A helical leucine stood out on the target, a carrier domain-containing protein from Actinomycetes: side chains from all three CDR loops of the starting nanobody gathered around it.

Target sequence: MTPTQARRAEVNDAVKRIVALESRLSLAPHEIPDAEPLNGDLLKVNSLGFLGMLVRLEDELDVTLPDDLFTGRTFHTVADLTGVVLLAVGEQS

Starting nanobody: QVQLQESGGGLVQAGGSLRLSCAASGSIDDDTVVGWYRQAPGKQREFVAISVGKRKKNAGSVKGRFTISRDNAKNTVYLQMNSLEPEDTAVYYCNVDISSEEYWGQGTQVTVSA

Folding the sequences together gives this model.
């Protein structure tokens, strides 16, 4: 596993863990599909909860996420959020 | 059920400062997500500031001028607003997210005159 692949796995795990925490679920990260909607039948992420997750991800991954994520950019699924976080992490080595 | 009460709004001249307070009826801690939003007449409600843990984030439009803070011992959230501009005129709302439940205050009016 390359360092970049290890970092991607770390990010994916962190996103799913934090999403489960915000949704009050006792699911392991691997039990949450990448395509899962952030606010649907399984996950219950509200607007303030979403912003709080971004702040927690910045803290846990030691990165700065783009400002436009905090001002109205829309995300539908776990994969959408993971993708944006991965880009930010890749730019801040 | 958590109830939030904002205070500290009012009329201020451009360049002035205000400090808003938001008293919560329940306990807040470092894991509680707290935030401030505002809504100007005829506009959609917009994000102003958020705090969770030791981290804070401001909207770009207020960066460097507004600072969110909290006193968990007093269950109170603050918004320090400096260098106020007429464009900051709005109703300001605090909110908290406790266990995936979002709670909102009734809002406090801030009016910045030229």

That leucine was Leu48, with numbering running sequentially along each chain rather than by an antibody scheme. The target's Leu51 and Val55 extended the nonpolar surface, with Glu22, Arg56, Glu58 and Asp59 around it. All structures and binding outcomes here were computational predictions, not measurements.

## Round 1: D31E

With D31E applied, binding was presumably maintained. The binder's Asp31, in CDR1, formed a salt bridge with the target's Arg56 and a hydrogen bond to it through its own backbone. The longer glutamate kept both, suggesting that either acid could reach. Asp31 stayed.

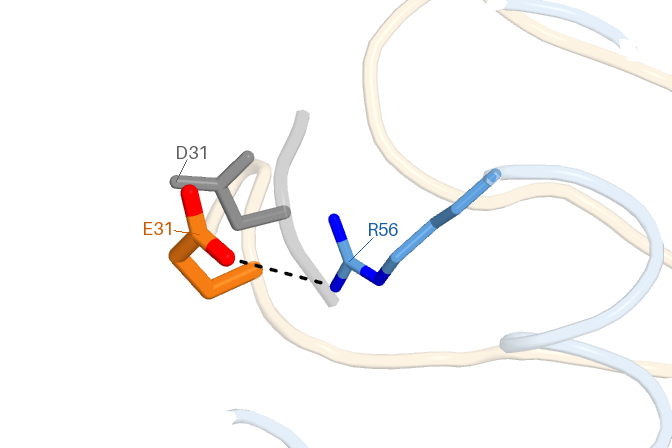
D31E beside the target's Arg56, with the old side chain gray, the new one orange and target residues blue, as in all close-ups. Dashes in these pictures mark polar contacts in a single prediction; the discussion ignores those that don't recur across predictions.

## Round 2: V52Y

Relative to the best design so far, V52Y made the predicted interaction weaker. In CDR2, Val52 had rested against the target's Val55 and Arg56. The tyrosine variant could not be placed reliably, so crowding by its ring was only a plausible explanation. Val52 stayed.

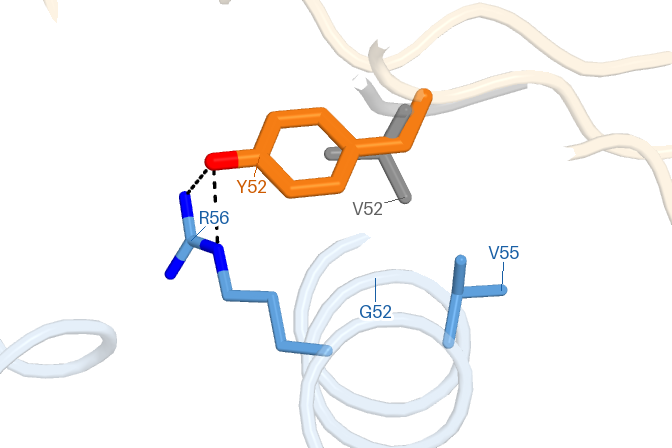
V52Y with the target's Gly52, Val55 and Arg56.

## Round 3: R55L

Per the model, R55L probably enhanced recognition of the target. Arg55, in CDR2, had lain against the target's Val55 and Asp59, forming a salt bridge with the latter. Leucine gave up that bridge but packed against both residues and Arg56 as well.

Elsewhere, the binder lost Asp31's backbone hydrogen bond, Lys57's salt bridge to the target's Asp67, and Ser100's hydrogen bond to the target's Glu22 backbone. Better nonpolar packing may have outweighed these losses, since exposed salt bridges often contribute little. R55L was carried forward.

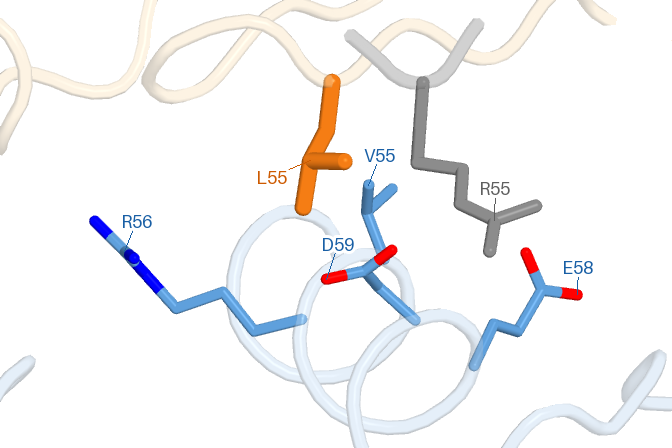
R55L with the target's Val55, Arg56, Glu58 and Asp59.

## Round 4: D30L

With D30L applied, predicted binding was about the same. Both aspartate and leucine at this CDR1 position only grazed the target's Arg56, so their chemistry probably mattered little. Asp30 was retained.

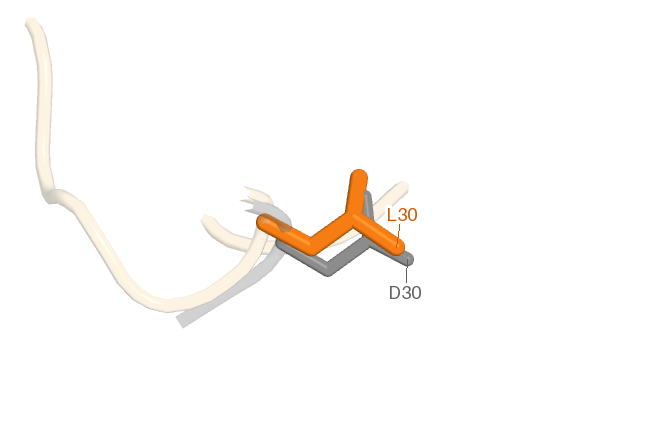
D30L, with no target residue close enough to draw.

## Round 5: L55H

Compared with the best design so far, L55H weakened the modelled interaction. Histidine still touched the target's Val55 and Asp59 and hydrogen-bonded to Asp59, while the binder's Asp97 gained a hydrogen bond to the target's Gly49 backbone. However, leucine's packing against Arg56 disappeared, and the polar gains apparently did not compensate. Leu55 stayed.

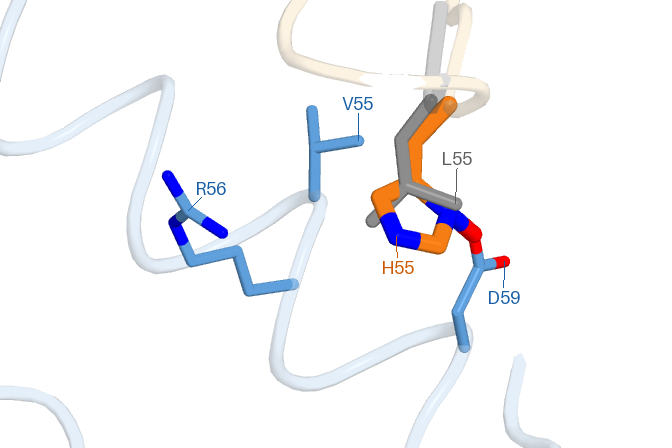
L55H with the target's Val55, Arg56 and Asp59.

## Round 6: V52L and S100A

Per the model, V52L and S100A together probably left recognition intact. Leu52 kept valine's contact with the target's Arg56 but exchanged Val55 for Gly52. In CDR3, Ala100 preserved serine's hydrogen bond to the target's Asn46, which came from the binder's backbone and needed no hydroxyl. Neither substitution was tested alone or adopted.

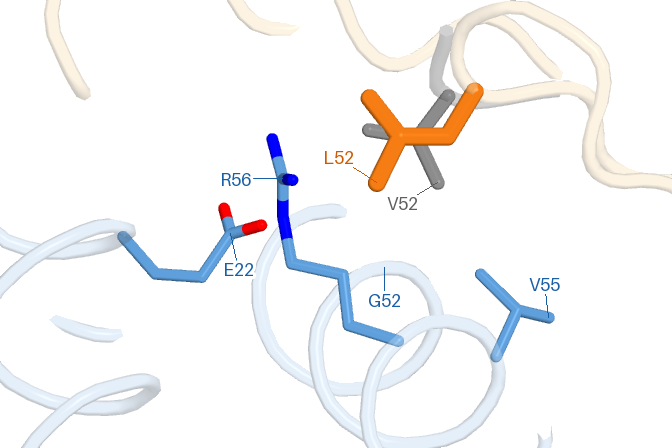
V52L with the target's Glu22, Gly52, Val55 and Arg56.

## Round 7: L55Y

With L55Y applied, binding was presumably reduced. Tyrosine packed against the target's Val55 and Asp59 and hydrogen-bonded to Asp59, but lost Arg56. Arginine, histidine and tyrosine had now each made a polar contact with Asp59, missed Arg56 and trailed leucine. Nonpolar fit therefore seemed more valuable here than pairing with the acid. Leu55 remained.

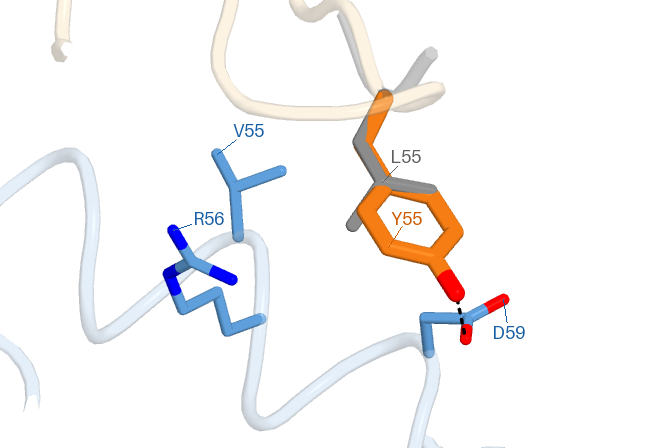
L55Y with the target's Val55, Arg56 and Asp59.

## Round 8: V52Q and K57V

Relative to the best design so far, V52Q with K57V made the predicted interaction far weaker. Val52 had packed against the target's Val55 and Arg56. Lys57, also in CDR2, had lain against the target's Val55 and Phe70 and formed a salt bridge with Glu58.

No trustworthy arrangement of the complex emerged. A polar amide at 52, the loss of lysine's reach and charge, or both could have been responsible. The pair was discarded.

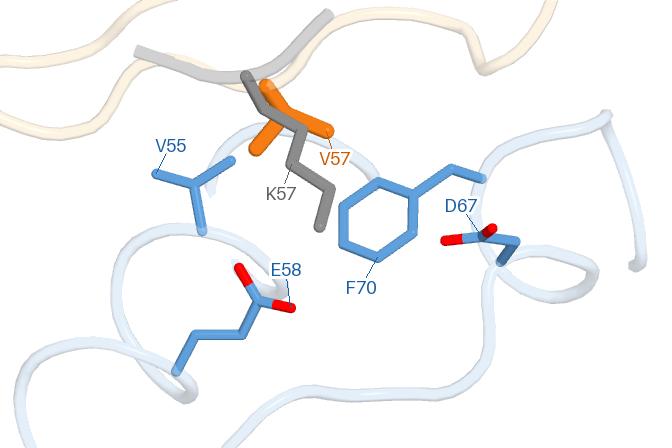
K57V superimposed on the earlier design's pose, with the target's Val55, Glu58, Asp67 and Phe70.

## Round 9: S99G

Per the model, S99G probably left recognition unchanged. By this stage Ser99, in CDR3, only brushed the target's Arg24, and glycine did likewise, so there seemed little to lose. Ser99 stayed.

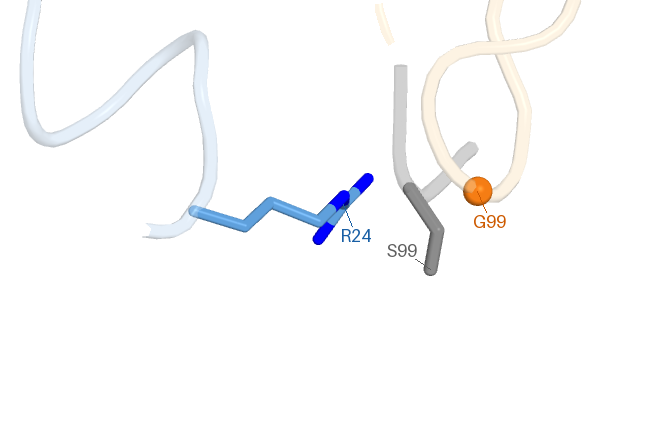
S99G with the target's Arg24.

## Round 10: D97K

With D97K applied, predicted binding fell. Asp97, in CDR3, had hydrogen-bonded to the target's Asn46 and packed against Leu48, while sitting near the like-charged Glu22. Lysine formed a salt bridge with Glu22, hydrogen-bonded to its backbone, and packed against Glu22, Asn46, Leu48 and Gly49.

These richer contacts did not explain the decline. The lost hydrogen bond to Asn46, or the cost of confining a long charged chain, may have contributed. The substitution was dropped.

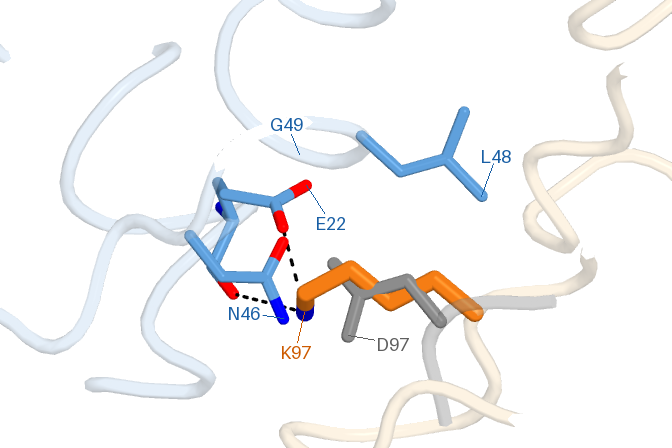
D97K with the target's Glu22, Asn46, Leu48 and Gly49.

## Round 11: S100G

Against the best design so far, S100G made the modelled interaction neither stronger nor weaker. Glycine kept the backbone hydrogen bond to the target's Asn46, as alanine had, suggesting that serine's side chain added little in this design. Ser100 was kept.

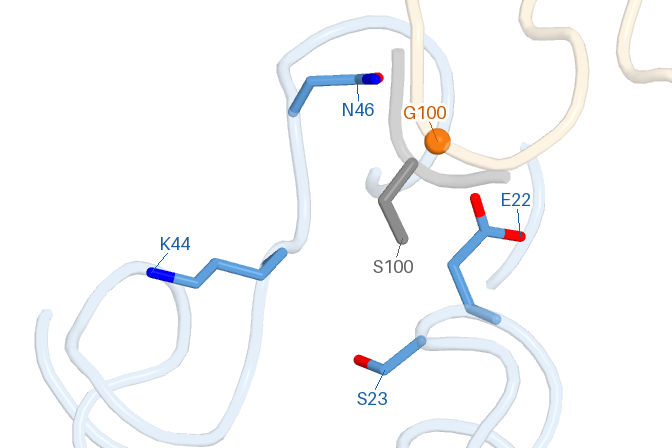
S100G with the target's Glu22, Ser23, Lys44 and Asn46.

## Round 12: V52G

Per the model, V52G probably impaired recognition severely. Valine's packing against the target's Val55 and Arg56 vanished, and glycine made no lasting contact. The binder's Asp31 also lost its salt bridge to Arg56, and Val33 left the target's Gly52, although framework Tyr37 gained contact with the target's Leu51.

Val52 thus appeared to help seat its neighbours, and it stayed. Given the tyrosine result, a medium-sized aliphatic side chain seemed the best fit.

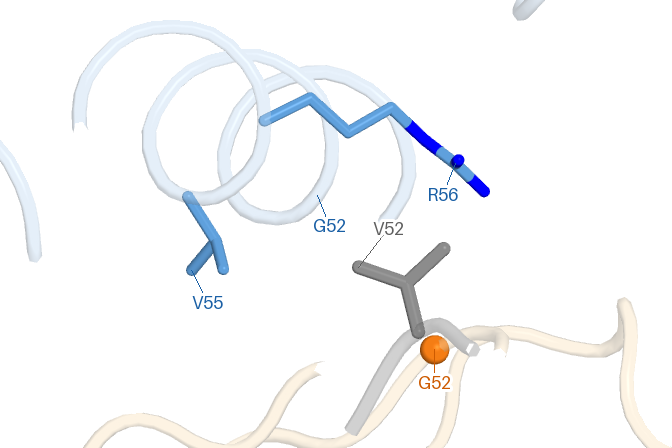
V52G with the target's Gly52, Val55 and Arg56.

## Round 13: D30G and V96L

With D30G and V96L applied, binding was presumably maintained. Before and after, position 30 in CDR1 only skimmed the target's Arg56, and position 96 in CDR3 only skimmed Leu48. Both seemed peripheral, and neither substitution was kept.

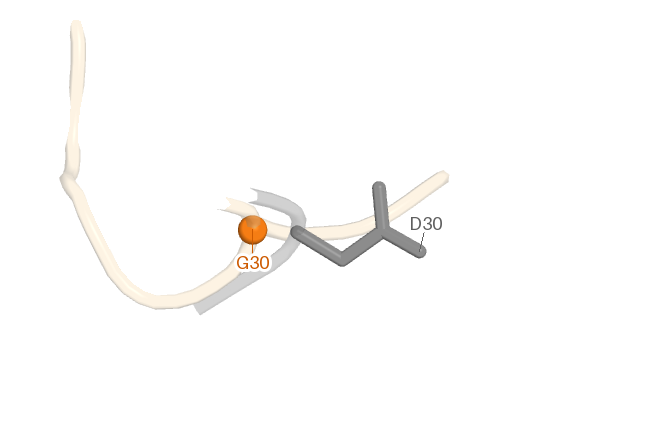
D30G, with no target residue near enough to show.

## Round 14: D97S

Relative to the best design so far, D97S made the predicted interaction stronger. Serine preserved the hydrogen bond to the target's Asn46 and the packing against Leu48, while removing the negative charge near Glu22. The binder's Ser100 also gained a hydrogen bond to the target's Lys44 backbone.

Unlike lysine, serine seemed to relieve the repulsion without adding bulk or sacrificing the Asn46 bond. D97S was carried forward.

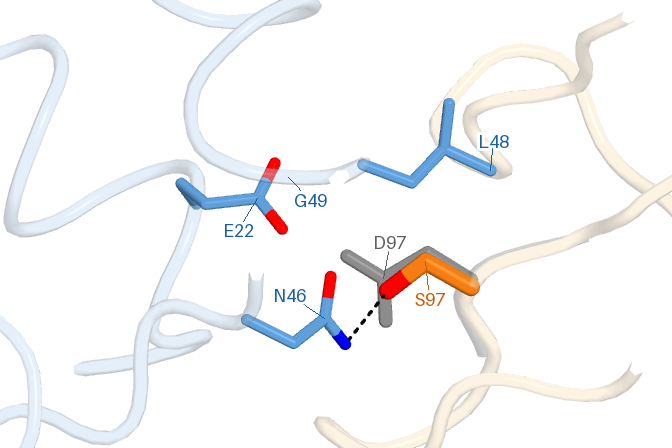
D97S with the target's Glu22, Asn46, Leu48 and Gly49.

## Round 15: S97Y

Per the model, S97Y probably impaired recognition greatly. Tyrosine packed against the target's Asn46 and Leu48 but lost serine's hydrogen bond. Farther away, the binder's Asp31 lost its salt bridge to Arg56, and Phe47 and Ile50 parted from the target's Leu51 and Leu48, respectively.

New hydrogen bonds linked the binder's Lys57 to the target's Leu65 backbone, and the binder's Gly60 backbone to the target's Asp67. Such scattered changes suggested that the ring had shifted the whole nanobody. Ser97 stayed.

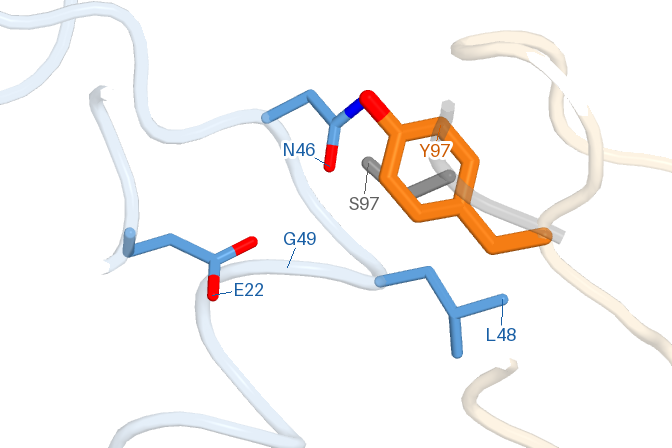
S97Y with the target's Glu22, Asn46, Leu48 and Gly49.

## Round 16: I50V

With I50V applied, binding was presumably enhanced. Ile50, in CDR2, had packed against the target's Leu48 and Leu51, whereas valine touched only Leu51. The contacts alone did not account for the gain, though the shorter side chain may have eased crowding. I50V was carried forward.

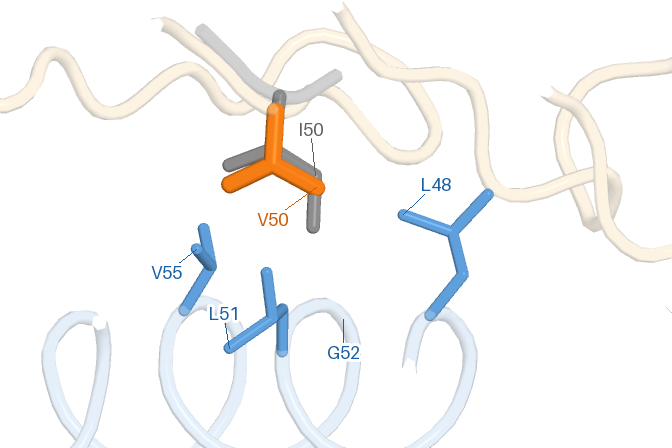
I50V with the target's Leu48, Leu51, Gly52 and Val55.

## Round 17: S97N

Compared with the best design so far, S97N left the predicted interaction about as strong. Asparagine kept the hydrogen bond to the target's Asn46 and the packing against Leu48, and added a hydrogen bond to Glu22. The binder's Glu102 gained one to the Leu48 backbone, but Ser100 lost its packing and hydrogen bond with the target's Lys44.

These changes may have cancelled out. Both small, neutral, polar residues seemed to suit the position, and Ser97 remained.

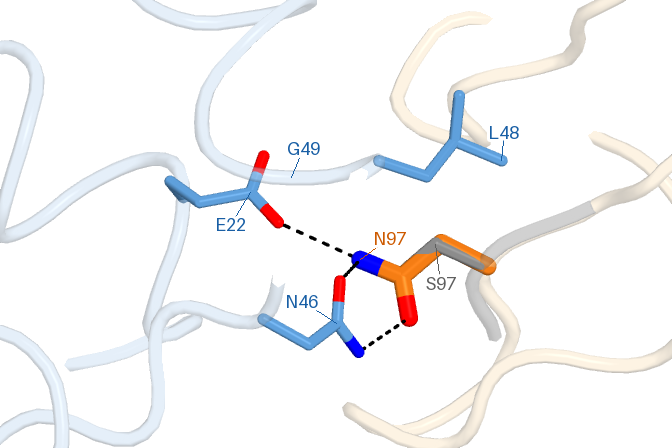
S97N with the target's Glu22, Asn46, Leu48 and Gly49.

## Round 18: G53D and S100H

Per the model, G53D and S100H together probably enhanced recognition. In CDR2, Gly53 had made no persistent contact, and aspartate only grazed the target's Arg56. His100 retained serine's interactions with the target's Lys44 and Asn46 and added packing against Ser23.

Either that packing or a weak attraction between Asp53 and Arg56 might have helped, but no variant separated them. Both were carried forward.

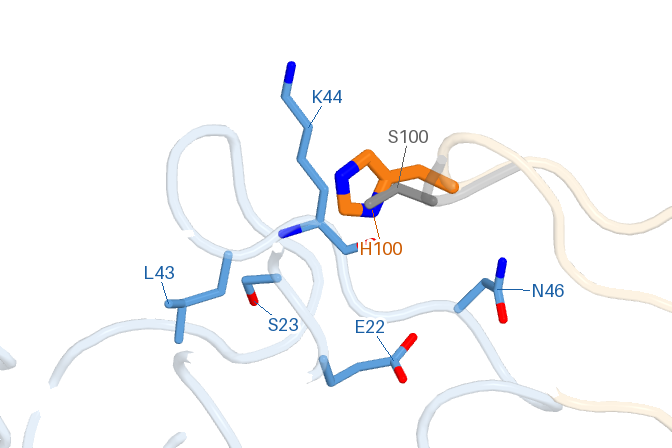
S100H with the target's Glu22, Ser23, Leu43, Lys44 and Asn46.

## The resulting design

The best design overall carried I50V, G53D, R55L, D97S and S100H. It was predicted to bind far better than the starting nanobody, and its interface was modelled with confidence.

Final sequence: QVQLQESGGGLVQAGGSLRLSCAASGSIDDDTVVGWYRQAPGKQREFVAVSVDKLKKNAGSVKGRFTISRDNAKNTVYLQMNSLEPEDTAVYYCNVSISHEEYWGQGTQVTVSA

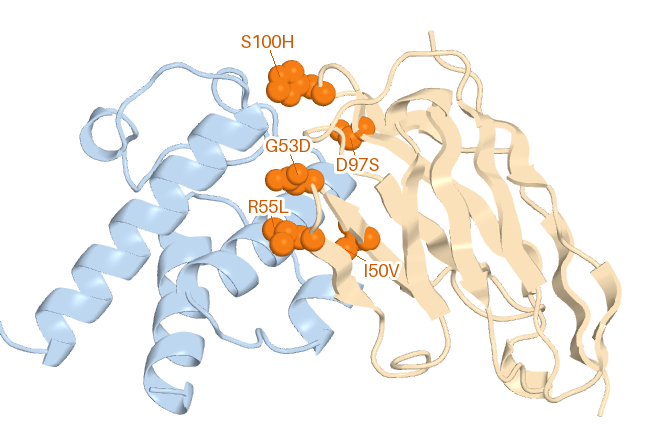
The whole final complex, with the target pale blue, the binder pale orange and side chains that differ from the start as orange spheres.

The predictions favored close but uncrowded packing along the target's helix. The binder's Val33, Asn95, Ser97 and Glu102 surrounded the target's Leu48, while Phe47 and Val50 covered Leu51. Of these, only 50 and 97 were varied. Position 50 preferred valine to isoleucine, and 97 preferred a small, neutral side chain able to hydrogen-bond to the target's Asn46.

Against the target's Val55 and Arg56, the predictions favored aliphatic side chains: valine or perhaps leucine at binder position 52, and leucine at 55. An acid at 31 paired with the target's Arg56, and Lys57 paired with Glu58, although neither charge was removed on its own. Position 100 bonded to the target's Asn46 through its backbone, with histidine there favored in combination with Asp53. Positions 30, 96 and 99 appeared tolerant.

The choices to avoid, by these predictions, were glycine or tyrosine at 52, V52Q combined with K57V, arginine or a polar ring at 55, and aspartate, lysine or tyrosine at 97. Side chains of fitting size and polarity were favored over those that merely added salt bridges or hydrogen bonds.